# Side-chain swaps in a nanobody against a Rhodobacterales 8-oxo-dGTP diphosphatase

The starting design is a 117-residue nanobody (VHH) modelled against an 8-oxo-dGTP diphosphatase from Rhodobacterales. All structures and outcomes here are computed predictions, not measurements.

Target: MGFDGAKLALYLGDQLAVILRDDRPGLLFPGHWDLPGGGREGDETPLACALRECQEELGIAVPEEAVIWRAPFDEAGRTKWFFVARLPETATEQIVFGDEGQRWTLMAEDEFLNHPDAVPAFQDRLKVYLEGGSGEAEP

Starting binder: QLQLVESGGGLVQAGGSLRLSCTASGSTIVSGWFRQGPGKEREFVASIITRNGNTYYVDSVKGRFTISRDNAKNTLYLQMNSLKSEDTAVYYCAAGQYSSFAEFEHWGKGTRVTVSS

The predicted pose of the binder on its target:
């Protein structure tokens, strides 16, 4: 079950938890709005990868049952997973921003989808979820 | 497997110009140039985001180097003007295809630029 990384669109109420990427020269997409997630470590599953990265980056332990959608995407022969999860707005109280990135915020869904400085692939993948794409819905 | 092939390197006198090219075998989301001078670590030079054309430069080349891209040809360019001896290096084309990572994953074999006094 090969994959290289996973991302999580985490809704806290009606808003997305987003992270502003570091603005260092030499990074991909410096200073862009990003979703929690990152590269695979060890033999973890794609879901475990997304939730581990979310805990590292935002300090929140998202339960597996909060995940309502998942889909794999191919990037030049490598598999990247995209997950959507929803928690109540009160779960915002659990956020403790980590060291990766400049800062975090809650962003309205339509603002993220249309933001000129959001990472484009994640705008596209969120649209796939919103349009009822070929992903796997969870209860 | 993404392939990156650089060209355009050579010997040039200080104050002169060169244009480097890099042709990619497939699409990229960010591409750029790094260089490694004698006895130095590889350093970032410039990058460009495919979708919106935004560019980034290391301070030492700002105003002298221009990165650009021909999306139809999957070709990346670096126009290097007002070259100095400190610009002598092997120049590497680099690309990212993976939005979830912070660093470039694909590298060319490099093209040598020598700036003579």
């Amino acid at each position: 079950m090969g994959f290289d990384g996973a991302k999580l669109a985490l809704y806290l109420g009606d808003q997305l938890a987003v992270i502003l990427r570091d603005d260092r020269p030499g990074l991909l997409f410096p200073g862009h709005w990003d979703l929690p997630g990152g590269g695979r470590e060890g033999d973890e599953t794609p879901l475990a990868c997304a939730l581990r990265e979310c805990q590292e980056e935002l300090g929140i332990a998202v339960p597996e049952e909060a995940v309502i959608w998942r889909a794999p995407f191919d990037e030049a022969g490598r598999t990247k997973w995209f997950f959507v999860a929803r928690l109540p707005e009160t779960a915002t109280e659990q956020i403790v921003f980590g060291d990766e990135g400049q800062r975090w915020t809650l962003m309205a869904e339509d603002e993220f989808l249309n933001h000129p400085d959001a990472v484009p692939a994640f705008q596209d993948r969120l649209k796939v979820y919103l349009e009822g794409g070929s992903g796997e819905a969870e209860p | 497997q993404l392939q990156l092939v650089e060209s355009g390197g050579g010997l040039v006198q200080a104050g002169g110009s060169l244009r480097l090219s890099c042709t990619a075998s497939g699409s990229t989301i960010v591409s750029g140039w790094f260089r490694q001078g004698p006895g130095k670590e590889r350093e970032f030079v410039a990058s460009i985001i495919t979708r919106n054309g935004n560019t980034y430069y290391v301070d030492s080349v700002k105003g002298r180097f221009t990165i650009s891209r021909d999306n139809a040809k999957n070709t990346l360019y670096l126009q290097m003007n007002s070259l100095k001896s400190e610009d002598t290096a092997v120049y590497y084309c680099a690309a990212g295809q993976y939005s979830s990572f912070a660093e470039f994953e694909h590298w060319g074999k490099g093209t040598r630029v020598t700036v003579s006094s």

Numbering is sequential along each chain, with no antibody scheme applied. Binder residues I29, V30, F44, I49, Y56 and F104 gather around a largely nonpolar target loop, P25 to P30, and binder A102 pairs its backbone with that of target L28. Binder Q97, Y98, S99 and E105 meet a more charged patch comprising target E75, A76, R78, K80 and F122. Binder R51 reaches the target helix carrying P120 and D124.

Each mutant is built on and compared with the reference, meaning the best design so far.

## F101→Y

The predicted verdict on F101→Y is roughly neutral for binding, so the reference stays. Binder F101 only grazes target R21, L28, G38, G39 and K80. Tyrosine keeps the ring and shows a backbone hydrogen bond to target R21, which brings no evident advantage here.

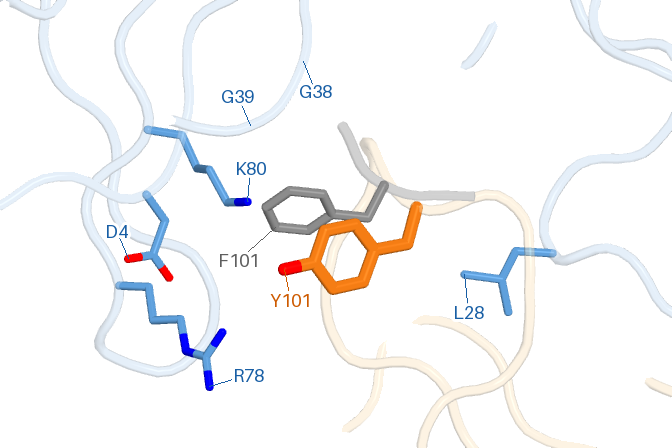
Binder F101→Y, with the old side chain in gray, the new in orange, and target residues including D4, L28, R78 and K80 in blue. In every panel, a dashed line is a polar contact in that particular model; the discussion ignores those that don't recur across predictions.

## R51→W

Compared with the reference, the binder carrying R51→W shows a large loss of predicted affinity. Binder R51 rests against target P120 and forms a salt bridge with target D124. Tryptophan is bulky and cannot supply that positive charge, which is a plausible cause, although the mutant has no reliable pose to inspect.

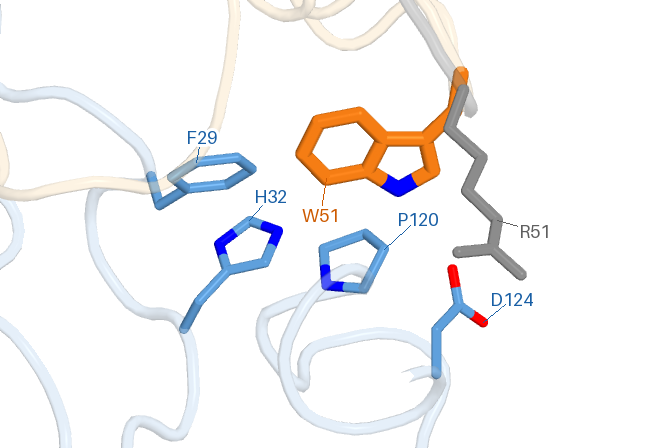
Binder R51→W beside target F29, H32, P120 and D124.

## I29→T and Q97→R

With I29→T and Q97→R, modelled affinity appears lower than the reference's. Binder I29 lies against target F29, and binder Q97 against target A76. Threonine offers less nonpolar surface, and arginine adds charge near target R78. Either could hurt, but the swaps come together and the mutant's placement is uncertain.

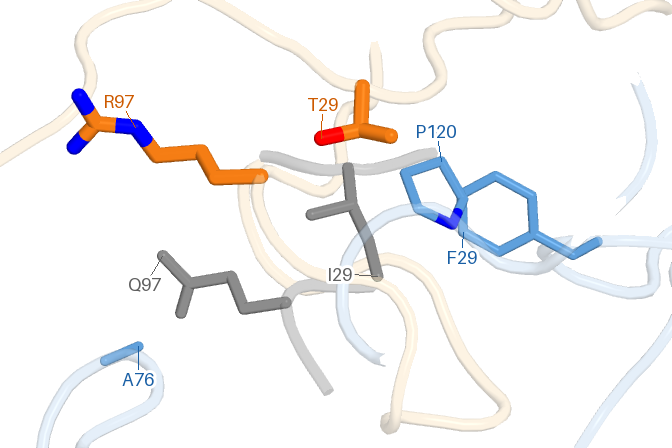
Binder I29→T and Q97→R with target F29, A76 and P120.

## V30→F

Once V30→F is introduced, the predicted interaction weakens. Binder V30 nestles against target L28 and F29. Phenylalanine is also hydrophobic, so its size is the likelier problem, though there is no dependable model to show a clash.

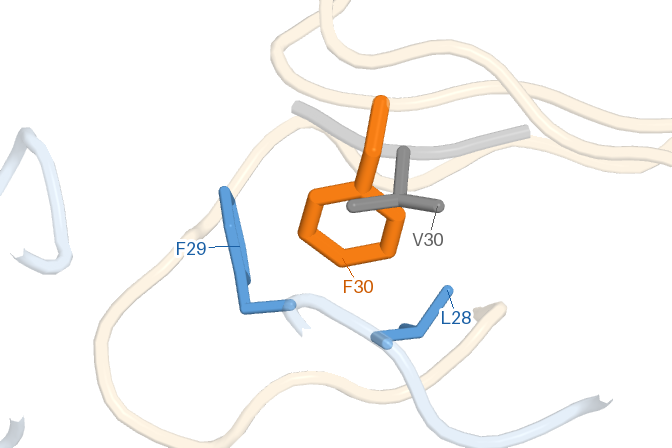
Binder V30→F next to target L28 and F29.

## Y56→A

If Y56→A goes ahead, the reference is predicted to remain the better binder. Binder Y56 leans on target P30, a familiar pairing of an aromatic ring with proline. Cutting it back to a methyl group presumably removes useful surface, but the new contacts cannot be assigned with confidence.

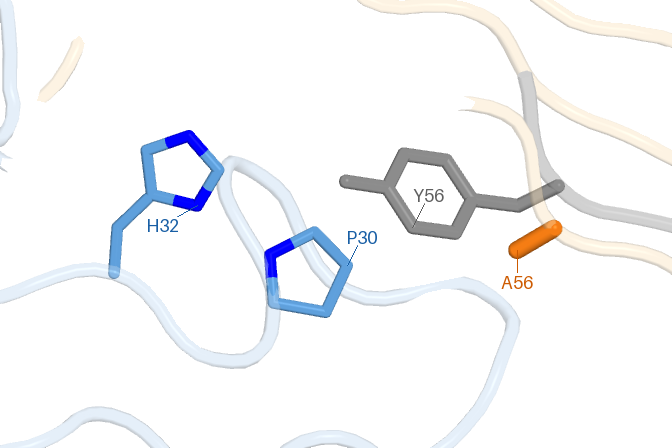
Binder Y56→A near target P30 and H32.

## F104→Q

F104→Q in the binder is expected to lower affinity sharply. Binder F104 covers target L28, and a polar amide is probably a poor substitute for a ring against leucine. No trustworthy pose emerges for the mutant.

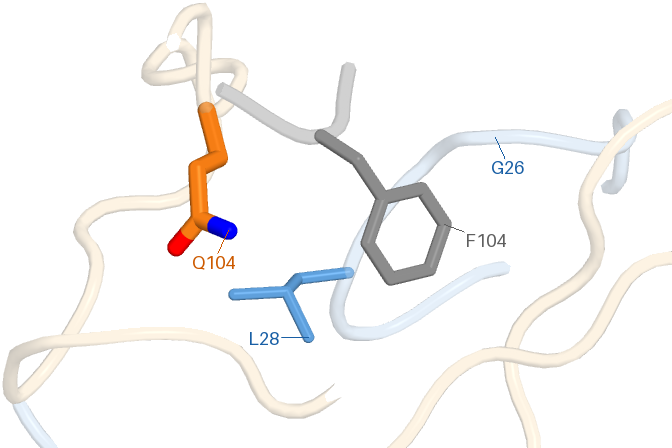
Binder F104→Q alongside target G26 and L28.

## Y98→W and F104→T

For Y98→W with F104→T, the computed verdict is strongly destabilizing for binding. Binder Y98 lies among target E75, R78 and K80 and hydrogen-bonds to R78, while binder F104 contacts target L28. The mutant gives up both the tyrosine hydroxyl and the phenylalanine ring. Its pose is uncertain, and this pair alone cannot apportion the loss.

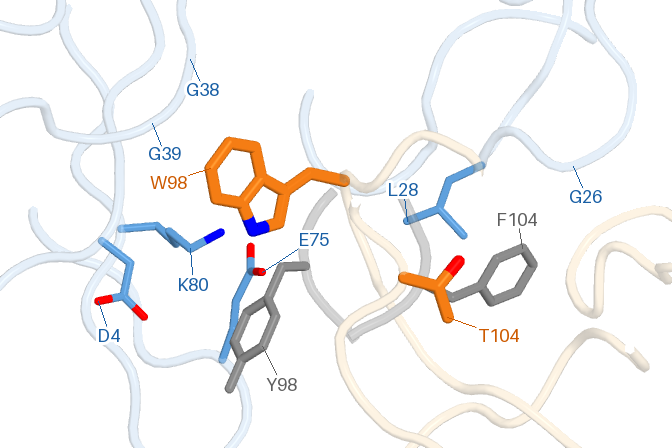
Binder Y98→W and F104→T, laid onto the earlier design's pose, with target residues including G26, L28, E75 and K80.

## Y56→L and G96→I

Relative to the reference, the binder with Y56→L and G96→I shows a steep drop in predicted affinity. Leucine replaces the ring that meets target P30, and isoleucine adds a branched side chain where binder G96 only brushes target L28. Lost packing or a strained binder loop could be responsible, but no reliable structure separates these ideas.

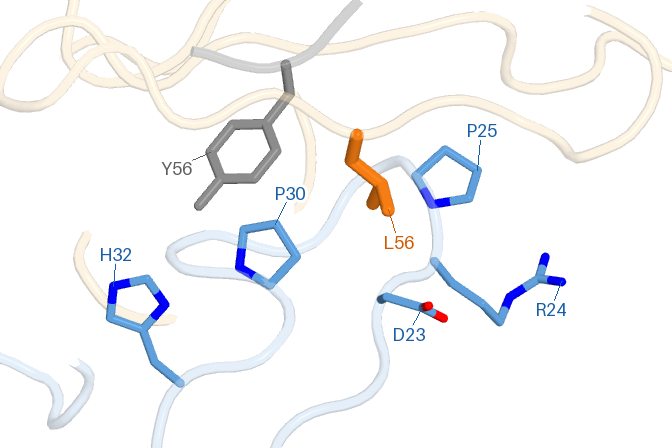
Binder Y56→L with target D23, R24, P25, P30 and H32.

## Y98→W

With Y98→W alone, computed affinity seems lower than the reference's. The mutant cannot be placed confidently, but the larger indole may fit poorly among target E75, R78 and K80, and it lacks tyrosine's hydroxyl for bonding to R78. The loss is milder than with F104→T included, suggesting that the threonine does harm of its own.

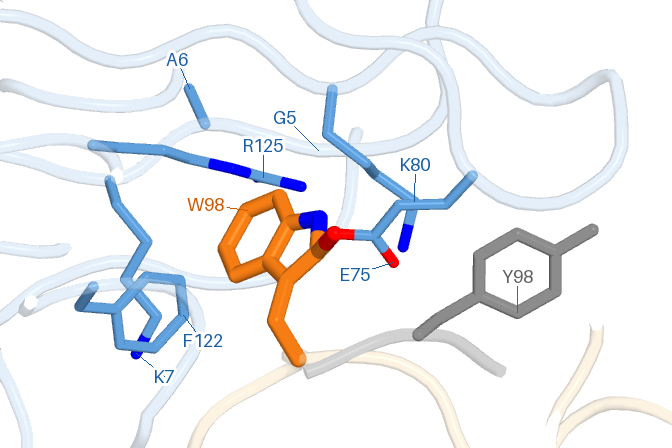
Binder Y98→W amid target residues including K7, E75, K80, F122 and R125.

## A102→S

Once A102→S is in place, the modelled interaction strengthens, and this mutant becomes the reference. Alanine and serine make the same backbone-to-backbone hydrogen bond with target L28, so the contacts do not explain the gain. Serine may help settle the binder loop, but that is conjecture.

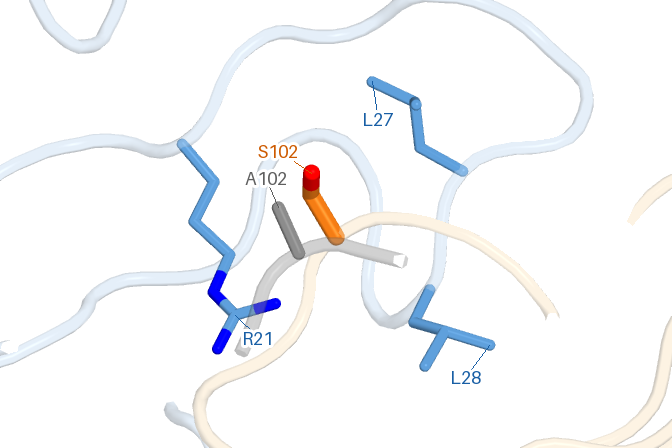
Binder A102→S beside target R21, L27 and L28.

## V30→Y

If V30→Y is made, the reference is expected to be the better binder by far. The compact valine against target L28 and F29 again gives way to a ring, and again no credible pose results. Together with V30→F, this suggests limited room at binder position 30.

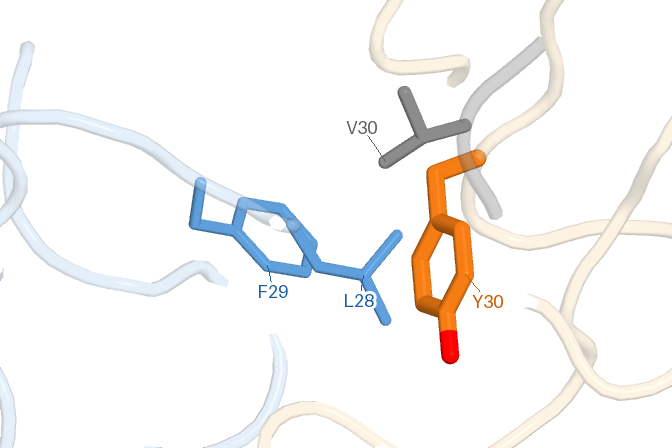
Binder V30→Y facing target L28 and F29.

## Q97→L and F104→M

Q97→L and F104→M together are expected to lower affinity. Binder L97 still touches target A76, as glutamine does. Binder F104 meets both target G26 and L28 in the current reference, whereas methionine retains only L28. Thinner coverage of that loop could explain the loss, though neither swap is tested alone.

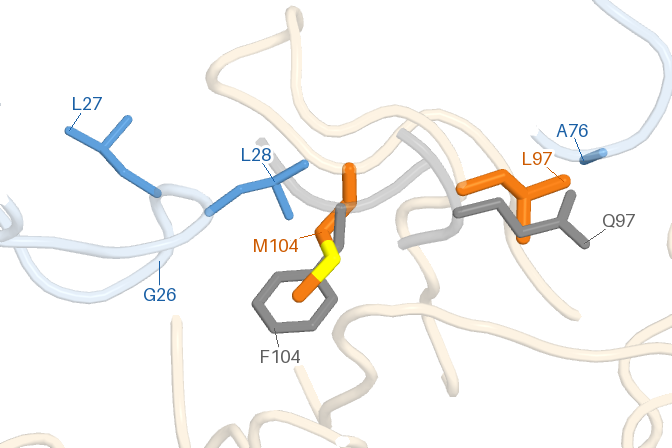
Binder Q97→L and F104→M with target G26, L27, L28 and A76.

## I29→V and F101→Y

With I29→V and F101→Y, predicted affinity appears much higher than the reference's, and both swaps are carried forward. Binder V29 preserves the nonpolar contact with target F29. Binder Y101 keeps the backbone hydrogen bond to target R21, which F101 also makes by this stage, and adds a hydrogen bond to target R78. Elsewhere, binder I49 gains contact with target H32, and binder E103 forms a salt bridge with target R24.

It is tempting to credit the new hydroxyl, but F101→Y alone is about neutral in the starting design. The gain could come from I29→V, from the pair, or from tyrosine behaving differently beside binder S102.

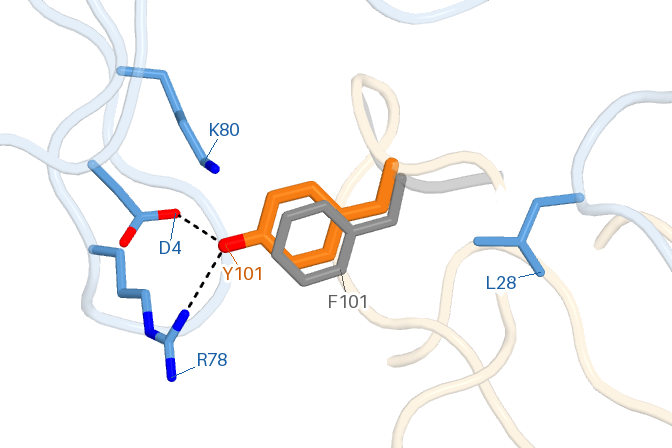
Binder F101→Y among target D4, L28, R78 and K80.

## Y98→Q

For Y98→Q, the predicted verdict is a large loss of binding. Binder Y98 sits against target E75, A76 and R78 and hydrogen-bonds to R78. Glutamine instead makes a backbone hydrogen bond to target E75 and touches target A121.

The binder also moves, losing the contact between its I49 and target H32, along with the backbone hydrogen bonds from its S99 and Y101 to target R21. Tyrosine therefore seems to help position the wider interface.

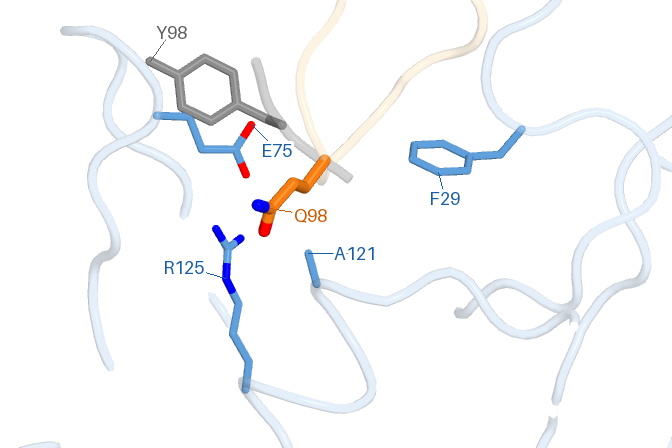
Binder Y98→Q, with the old binder laid onto the new pose, near target F29, E75, A121 and R125.

## Y56→P and F104→Y

Against the reference, the binder carrying Y56→P and F104→Y shows much lower modelled affinity. It sits differently, with binder P56 meeting target P25 instead of P30, and binder Y104 keeping target L28 but not G26.

Binder S99 gains a hydrogen bond to target R125, while binder S100 and Y101 reach target L28 and G5, respectively. These apparently fail to compensate as binder I49 leaves target H32 and binder Y98 loses its contact with target A76 and its hydrogen bond to target R78. Either swap could drive the rearrangement.

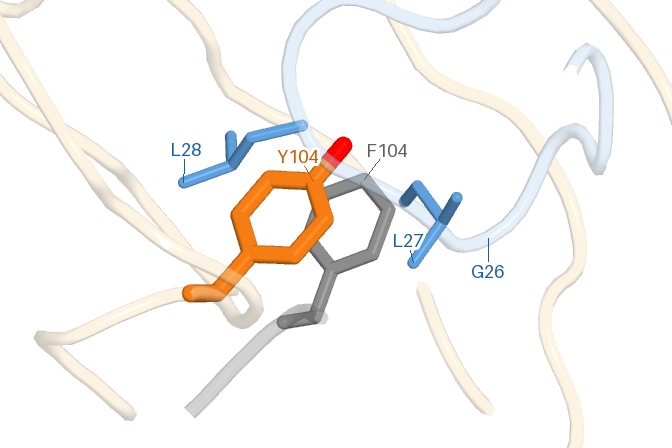
Binder F104→Y next to target G26, L27 and L28.

## Y56→W

The Y56→W mutant's computed affinity seems far below the reference's. Tryptophan rests on target P30 just as tyrosine does, so the contacts leave the drop unexplained. An aromatic ring alone is apparently not enough here.

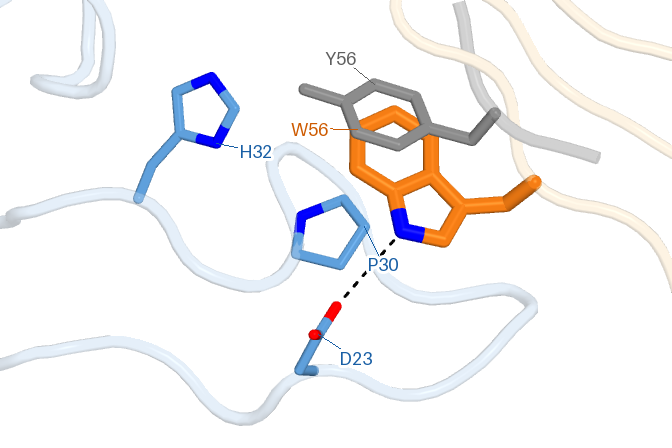
Binder Y56→W near target D23, P30 and H32.

## S100→D

Once S100→D is introduced, the predicted interaction strengthens, making this mutant the reference. Binder S100 only skims target K7, R21, K80 and F122, whereas aspartate settles against K80 and forms a salt bridge with it. That pairing plausibly outweighs two apparent costs: the new negative charge lies close to target D4 and E75, and binder Y56 loses contact with target P30.

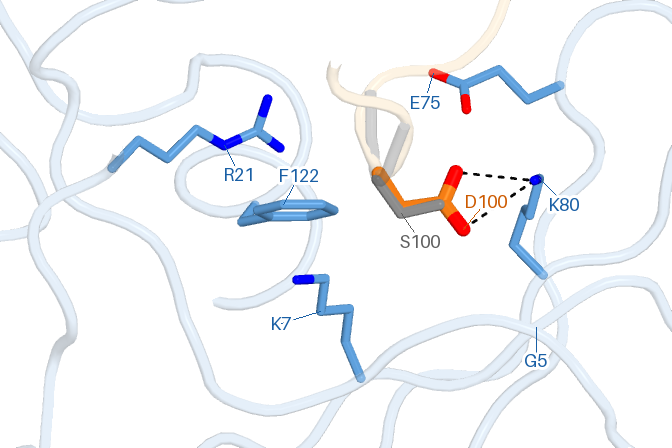
Binder S100→D with target residues including K7, R21, E75 and K80.

## Y101→E

If Y101→E goes ahead, the reference is predicted to be roughly matched, so tyrosine stays. Glutamate keeps the backbone hydrogen bond to target R21 but loses tyrosine's hydrogen bonds to target D4 and R78. Meanwhile, binder D100 no longer sits close to the like charge of target D4. These effects may cancel, or the side chain at binder position 101 may simply matter little.

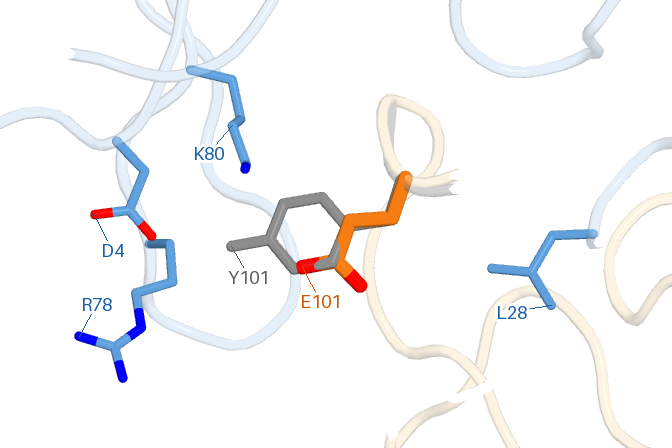
Binder Y101→E beside target D4, L28, R78 and K80.

## The design with I29→V, S100→D, F101→Y and A102→S

The best design overall carries I29→V, S100→D, F101→Y and A102→S. Its interface is modelled with confidence, and it is predicted to bind far better than the start.

Final binder: QLQLVESGGGLVQAGGSLRLSCTASGSTVVSGWFRQGPGKEREFVASIITRNGNTYYVDSVKGRFTISRDNAKNTLYLQMNSLKSEDTAVYYCAAGQYSDYSEFEHWGKGTRVTVSS

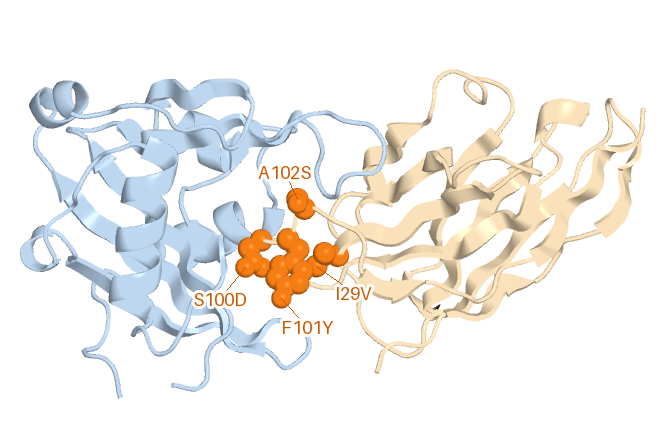
The whole final complex, with the target in pale blue, the binder in pale orange, and side chains that differ from the start as orange spheres.

## What this target wants from a binder

Against target L28 and F29, the predictions favor compact nonpolar side chains, with valine at binder positions 29 and 30. They favor phenylalanine at binder 104 to cover target G26 and L28, and serine over alanine at binder 102, whose backbone pairs with target L28. Binder F34, F44 and I49 complete the packing around this loop, and binder E103 pairs with target R24, though none of these is varied. Tyrosine is the best residue tried at binder 56, where it ends up against target H32.

On the charged side, the predictions favor binder Y98 for packing and hydrogen bonding at target R78, an acidic residue at binder 100 opposite target K80, and binder R51 opposite target D124. Binder Q97 and S99 support this region through target A76, E75 and R21. Binder position 101 looks more tolerant, since the single swaps there change little.

The predictions argue against aromatic rings at binder 30, tryptophan at 51, 56 or 98, alanine at 56, and glutamine at 98 or 104. Other replacements at binder 56 and 104, along with I29→T and the swaps at 96 and 97, appear only in losing pairs, so the case against each of them is less certain.